# Minibinder replacements against a Cyprinoidei immunoglobulin domain-containing protein

The target is an immunoglobulin domain-containing protein from Cyprinoidei.

Target sequence: MKRKSVKEGESVTLDPGVRNPDDVMRWYFKDILIAKITGDQSQICTDVQCEERFRDRLKLDKKTGSLTIMNIRDTDTGLYELQFSICRFSIIRSFCVSDTAWIRLQLPAHREL

Starting binder: SINSPLELEYDEDSNLNDFRELYRVLKRIVEEYKDDPELFREWKRILDFVKAMIEEMERELAAAQ

Here is the predicted structure of the unmutated complex.
Amino acid sequence: MKRKSVKEGESVTLDPGVRNPDDVMRWYFKDILIAKITGDQSQICTDVQCEERFRDRLKLDKKTGSLTIMNIRDTDTGLYELQFSICRFSIIRSFCVSDTAWIRLQLPAHREL
Amino acid sequence: SINSPLELEYDEDSNLNDFRELYRVLKRIVEEYKDDPELFREWKRILDFVKAMIEEMERELAAAQ
């Protein structure tokens, strides 16, 4: 079982797992559009609500569509959604970001877990 | 969950040609990721659903003749 868990002040990268150059790709945090990739252009944090929350803490990789949230705060935890627009259809992938760290197989010599 | 399944959203006005266009794009995506078992399976599931929708719509059109 895997989660996107980070400690405050760290960075997290959300990987879409696919890139289709013909599609519009959008990242949302709780209904706020925070990043958009359209073919040969990208936009990050152009909404006032996004600027107030993240300011300059978002990075977007246009080649992969990966979104990085830097210097994570407690208020950055929650549901992030990736939306692919293909023709008139939408395909959605969701990410739950939390401030709880979990290392699947790397609990230091932990026997009971 | 962080790795929830991909979900397809479409409105009720989608017709046969709309699904055919989607199918072409999805087929390209699935072929691009054929060497990545996890991504292949996720996109293949959506491709198969769309193919089933197309086949049902085609059957309905054929029955109308």

All structures and binding outcomes here were computed, and none was measured experimentally.

## The binder's strand and helix contacts

Step 1 changed binder Ile2 to Glu and Leu6 to Ser, and was predicted to impair binding. Ile2 had rested against target Cys96, and Leu6 against target Ile91 and Arg93. The variant could not be placed reliably, perhaps because polar side chains stripped hydrophobic anchors from the strand. The starting design remained the baseline.

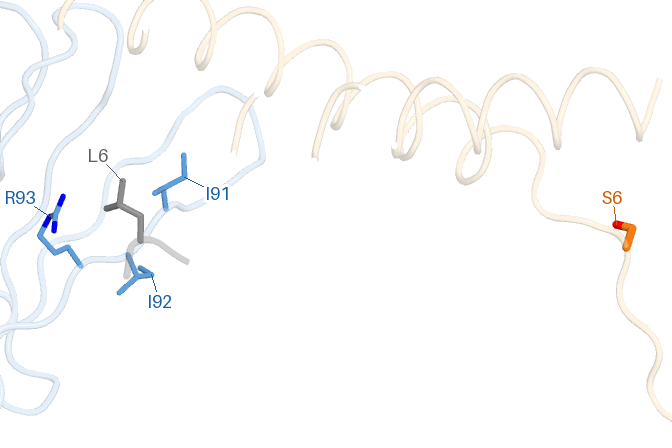
Binder Leu6 to Ser, overlaid on the earlier pose near target Ile91, Ile92 and Arg93, with the old side chain gray, the new one orange and target residues blue. In every panel, a dashed line is a polar contact in that particular model; the discussion ignores those that don't recur across predictions.

With binder Pro5 to Ser and Val25 to Ser in step 2, the modelled interface improved. Proline lacks a backbone NH, whereas Ser5 formed a backbone hydrogen bond with target Ser94, and binder Ser1 now paired with target Ser98. This longer strand pairing probably outweighed the loosened contact between position 25, in the first helix, and target Ile86. Both replacements entered the baseline.

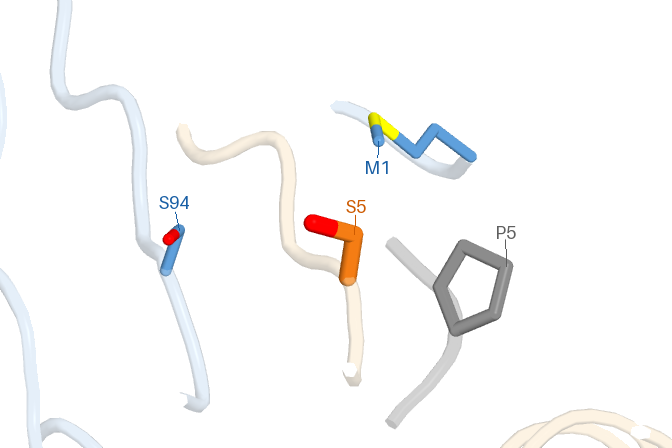
Binder Pro5 to Ser, with target Met1 and Ser94.

Step 3, binder Glu32 to Asp and Leu39 to His, was predicted to be harmless but no better. The shorter Asp32 traded a salt bridge to target Arg19 for a hydrogen bond from its own backbone. His39, in the second helix, stayed against target Gly17 and added a hydrogen bond to target Asp15. These changes may have offset each other, and neither replacement was kept.

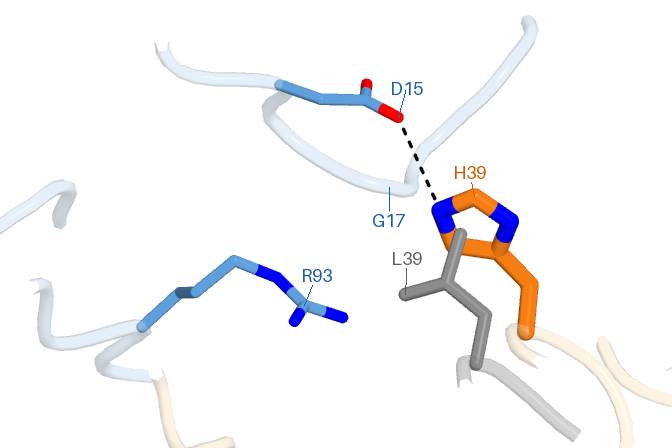
Binder Leu39 to His, with target Asp15, Gly17 and Arg93.

Binder Asn3 to His and Glu7 to Arg, in step 4, were expected to enhance affinity and joined the baseline. Both strand positions retained their backbone bonds, to target Cys96 and Ile92 respectively. Arg7 also lay along Ile92, hydrogen-bonded to target Ser94 and formed a salt bridge with target Glu81. The charge reversal was the likelier contributor, though it was not tested alone.

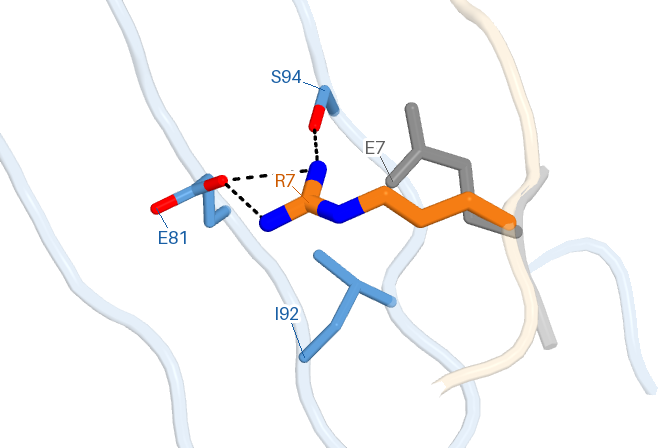
Binder Glu7 to Arg, with target Glu81, Ile92 and Ser94.

## The target's loop around Val18

In step 5, binder Ile29 to Tyr and Glu42 to Asn made the modelled interface deteriorate sharply. Ile29 had only grazed target Ile86, while Tyr29 also reached target Val18, Asn20 and Asp23, hydrogen-bonding to the last. Binder Tyr33, however, lost its hold on target Gly17, suggesting that the new ring disturbed the fit. Position 42 had no stable contact either way. The pair was discarded.

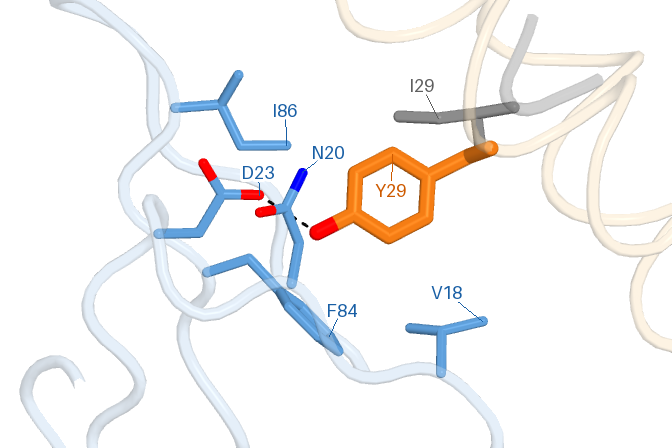
Binder Ile29 to Tyr, with target Val18, Asn20, Asp23, Phe84 and Ile86.

After binder Arg7 to Thr and Tyr33 to His in step 6, the design was predicted to bind more weakly, so the baseline stood. Thr7 kept only the backbone bond to target Ile92. Tyr33 had packed along target Gly17, Val18 and Arg19 and hydrogen-bonded to their backbone, but His33 scarcely reached this loop. Either loss of reach could have been responsible.

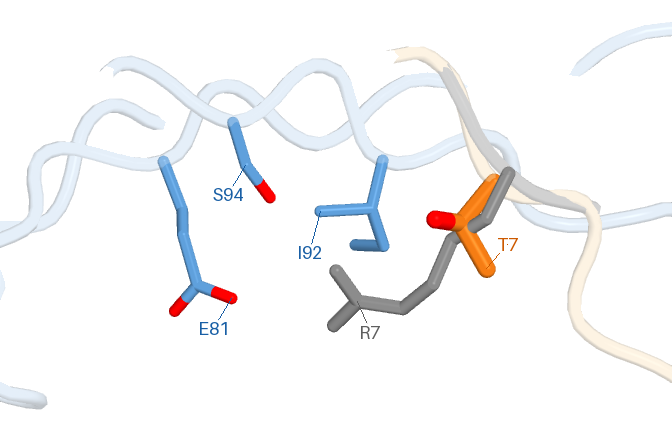
Binder Arg7 to Thr, with target Glu81, Ile92 and Ser94.

## Side chains along the paired strands

Step 7 changed binder Ser4 to Ala and Leu6 to Met, and was predicted to improve binding. Ala4 stayed against target Phe95 while giving up a hydrogen bond to target Arg93. Leu6 had by then packed only against Arg93, whereas the longer, flexible Met6 also reached target Ile91. Better hydrophobic coverage plausibly explained the gain, and both were carried forward.

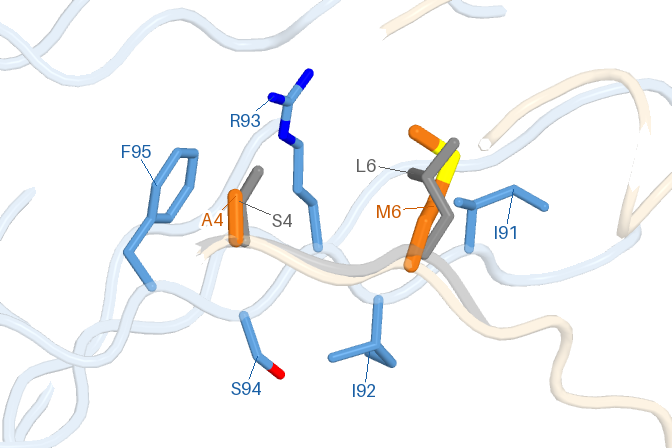
Binder Ser4 to Ala and Leu6 to Met, with target Ile91, Ile92, Arg93, Ser94 and Phe95.

Binder Ser1 to Ala and Ala4 to Arg, in step 8, were expected to reduce affinity and were dropped. Ala1 kept its backbone pairing with target Ser98 but lost the side-chain hydrogen bond. Arg4 still touched target Phe95, but brought a positive charge close to target Arg93, probably causing repulsion.

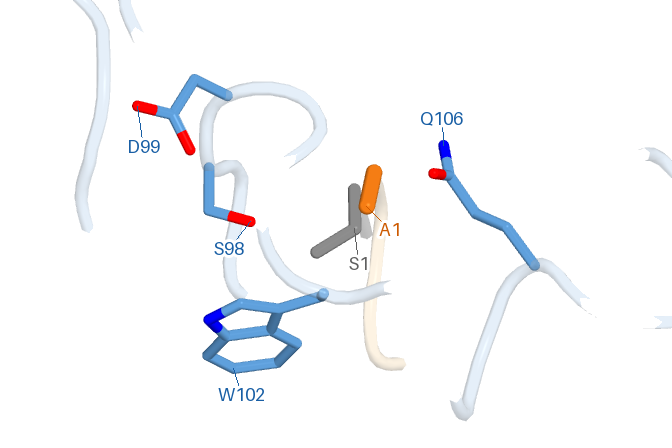
Binder Ser1 to Ala, with target Ser98, Asp99, Trp102 and Gln106.

Step 9, binder Ser5 to Asn and Leu39 to Ala, was predicted to be very harmful and left the baseline unchanged. Asn5 preserved the backbone bond to target Ser94 and added contact with target Met1. Ala39 fell away from target Gly17, as did the hydrogen bond from binder Trp43. Since histidine had been tolerated at 39, that position may need bulk more than leucine specifically.

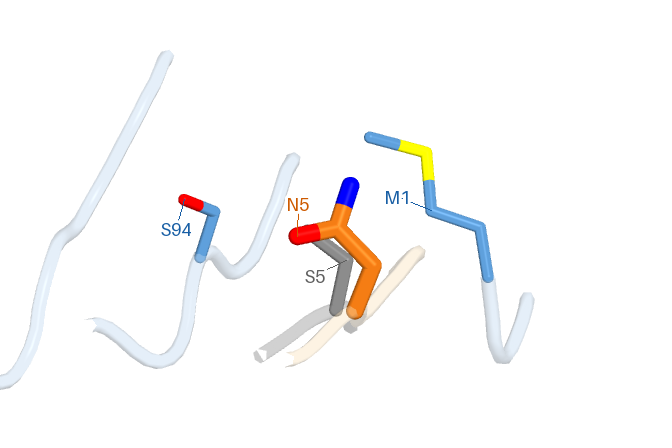
Binder Ser5 to Asn, with target Met1 and Ser94.

The modelled interface deteriorated with binder Met6 to Gln and Glu9 to Ile in step 10, and neither was retained. Gln6 hydrogen-bonded to target Arg93 but no longer packed against target Ile91, consistent with a hydrophobic preference here. Ile9 reproduced the glutamate's contacts with target Ser90 and Ile92, leaving its role unclear.

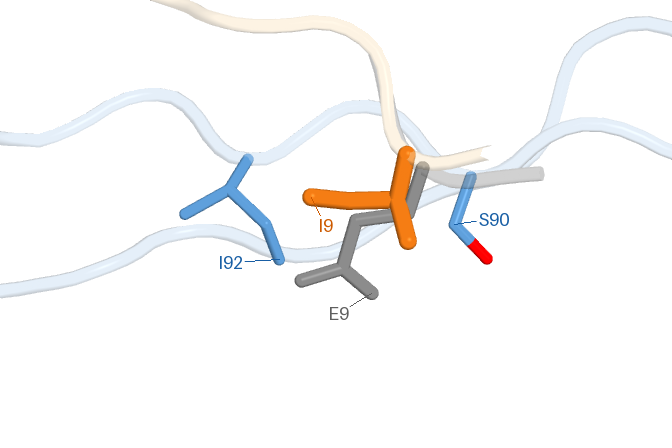
Binder Glu9 to Ile, with target Ser90 and Ile92.

## The target's Phe89, Ile91 and Phe95 surfaces

Step 11 combined binder Glu42 to Asn with Ile46 to Leu, was predicted to impair binding, and was set aside. Asn42 only brushed target Arg93, and either residue at 46 only brushed target Ile91. Binder Leu8 and Trp43 both lost their packing against Ile91, so the effect may have been indirect.

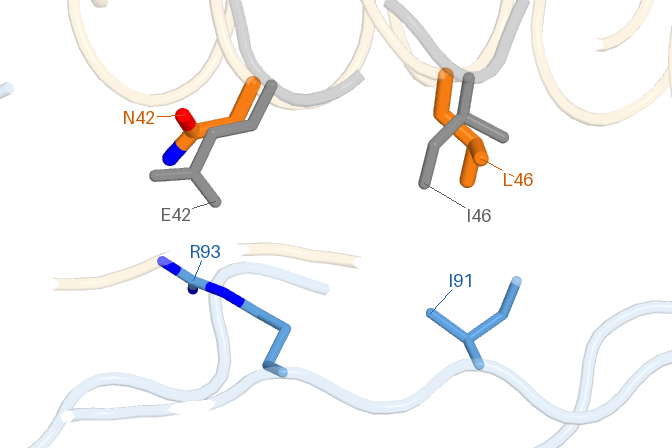
Binder Glu42 to Asn and Ile46 to Leu, with target Ile91 and Arg93.

With binder Phe19 to Ser and Glu42 to Ile in step 12, the design was predicted to bind far more weakly and was not kept. No dependable binding arrangement emerged. Phe19, in the first helix, had packed against target Phe89, and serine could not supply that aromatic surface. Glu42 had lacked a stable contact, although losing its charge may also have mattered.

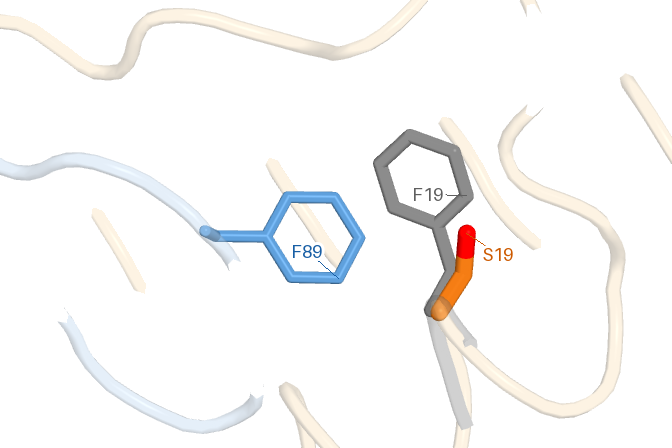
Binder Phe19 to Ser, overlaid on the earlier pose beside target Phe89.

Step 13, binder Ile2 to Ala and Glu9 to Arg, was expected to reduce affinity, and the baseline stayed. Ile2 had nestled among target Val12, Leu14, Phe95 and Val97, while Ala2 held none of them. The strand's tip lost its pairing with target Cys96 and Ser98 and paired with target Met1 instead, suggesting that Ile2 had anchored it. Arg9 kept the backbone bond to target Ser90 but stopped packing against it.

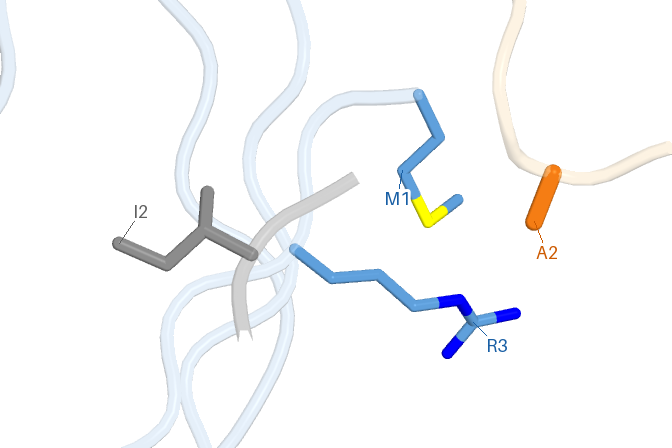
Binder Ile2 to Ala, with the old binder overlaid on the new pose near target Met1 and Arg3.

Binder Ser14 to Thr and Phe19 to Trp, in step 14, were predicted to be helpful and became part of the baseline. Both positions still packed against target Phe89, where the added methyl and broader ring may have fitted more closely. Binder Glu38 also gained a salt bridge to target Arg93, and binder Leu39 packed against that arginine. Neither replacement could be credited alone.

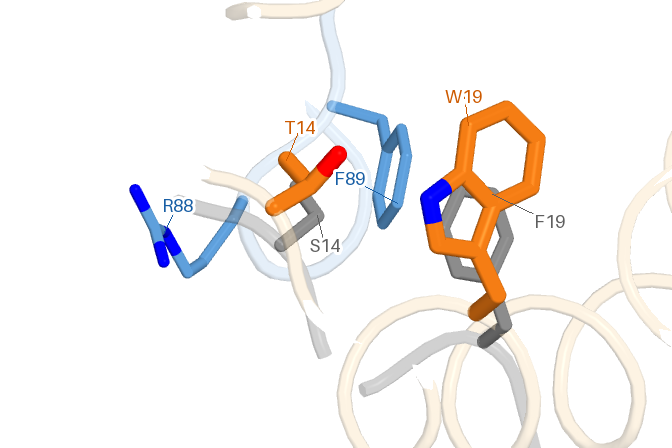
Binder Ser14 to Thr and Phe19 to Trp, with target Arg88 and Phe89.

## The first helix and the strand's tip

Step 15 changed binder Asn17 to Asp and Lys27 to Gln, leaving predicted binding essentially unchanged. Neither helix position had a lasting target contact before or after, which probably explained the tolerance. They were not adopted.

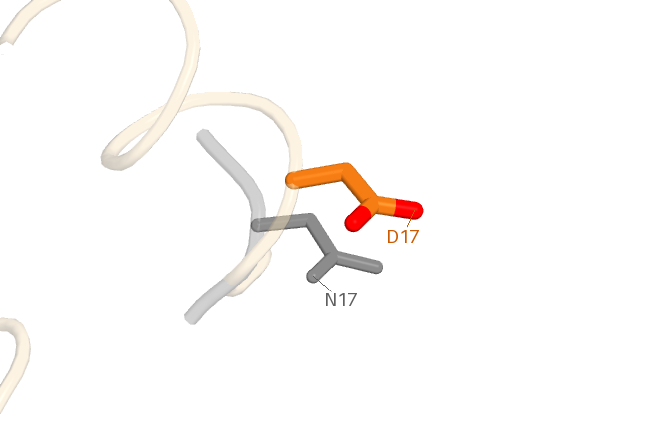
Binder Asn17 to Asp, with no target residue close enough to draw.

In step 16, binder Ile2 to Met and Asp18 to Leu were predicted to impair binding severely and were discarded. The variant had no reliable placement. Leu18 could not replace the aspartate's salt bridge to target Arg88, and unbranched Met2 may have fitted poorly among target Val12, Leu14 and Phe95.

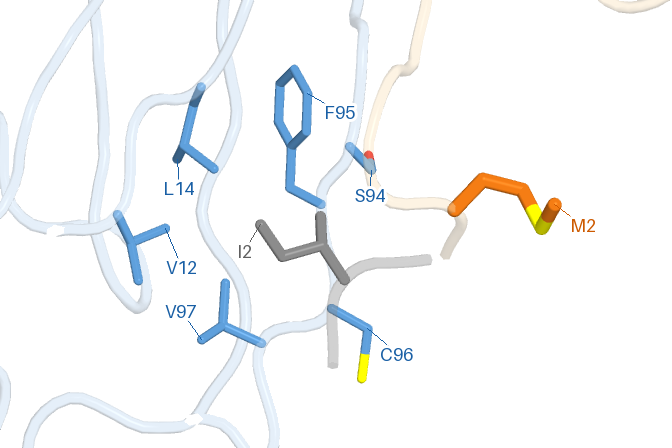
Binder Ile2 to Met, overlaid on the earlier pose with target Val12, Leu14, Ser94, Phe95, Cys96 and Val97.

## The whole interface

The best design came from step 14. It had a confidently modelled interface and was predicted to bind far more tightly than the starting binder.

Final binder: SIHASMRLEYDEDTNLNDWRELYRSLKRIVEEYKDDPELFREWKRILDFVKAMIEEMERELAAAQ

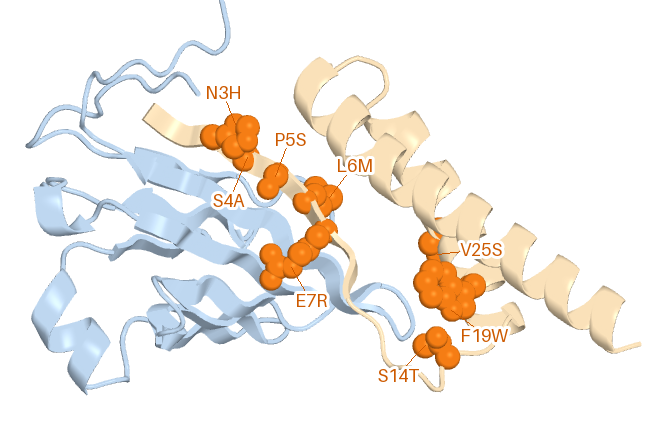
The final complex, with the target pale blue, the binder pale orange and side chains differing from the start as orange spheres.

The predictions favored a binder strand paired with target Ser90 through Ser98, using the backbone at positions 1, 3, 5, 7 and 9. Along it they favored isoleucine at 2 against target Val12, Leu14 and Phe95, a small residue at 4, hydrophobic methionine at 6 against target Ile91, and arginine at 7 toward target Glu81.

Beyond the strand, they favored a large aromatic at binder position 19, with Thr14 and Leu22, around target Phe89. Binder Tyr33, Trp43 and a sizeable residue at 39 covered target Gly17 and Val18. Acidic side chains met the target's arginines: binder Asp13 and Asp18 at Arg88, and Glu38 and Glu42 at Arg93.

Because replacements came in pairs, these preferences remain inferences. The predictions argued against proline at binder position 5, polar residues at 6, positive charge at 4, tyrosine at 29, and shrinking positions 2, 19, 33 or 39. Every variant that gave up Ile2, Glu9 or Glu42 was also predicted to bind more weakly.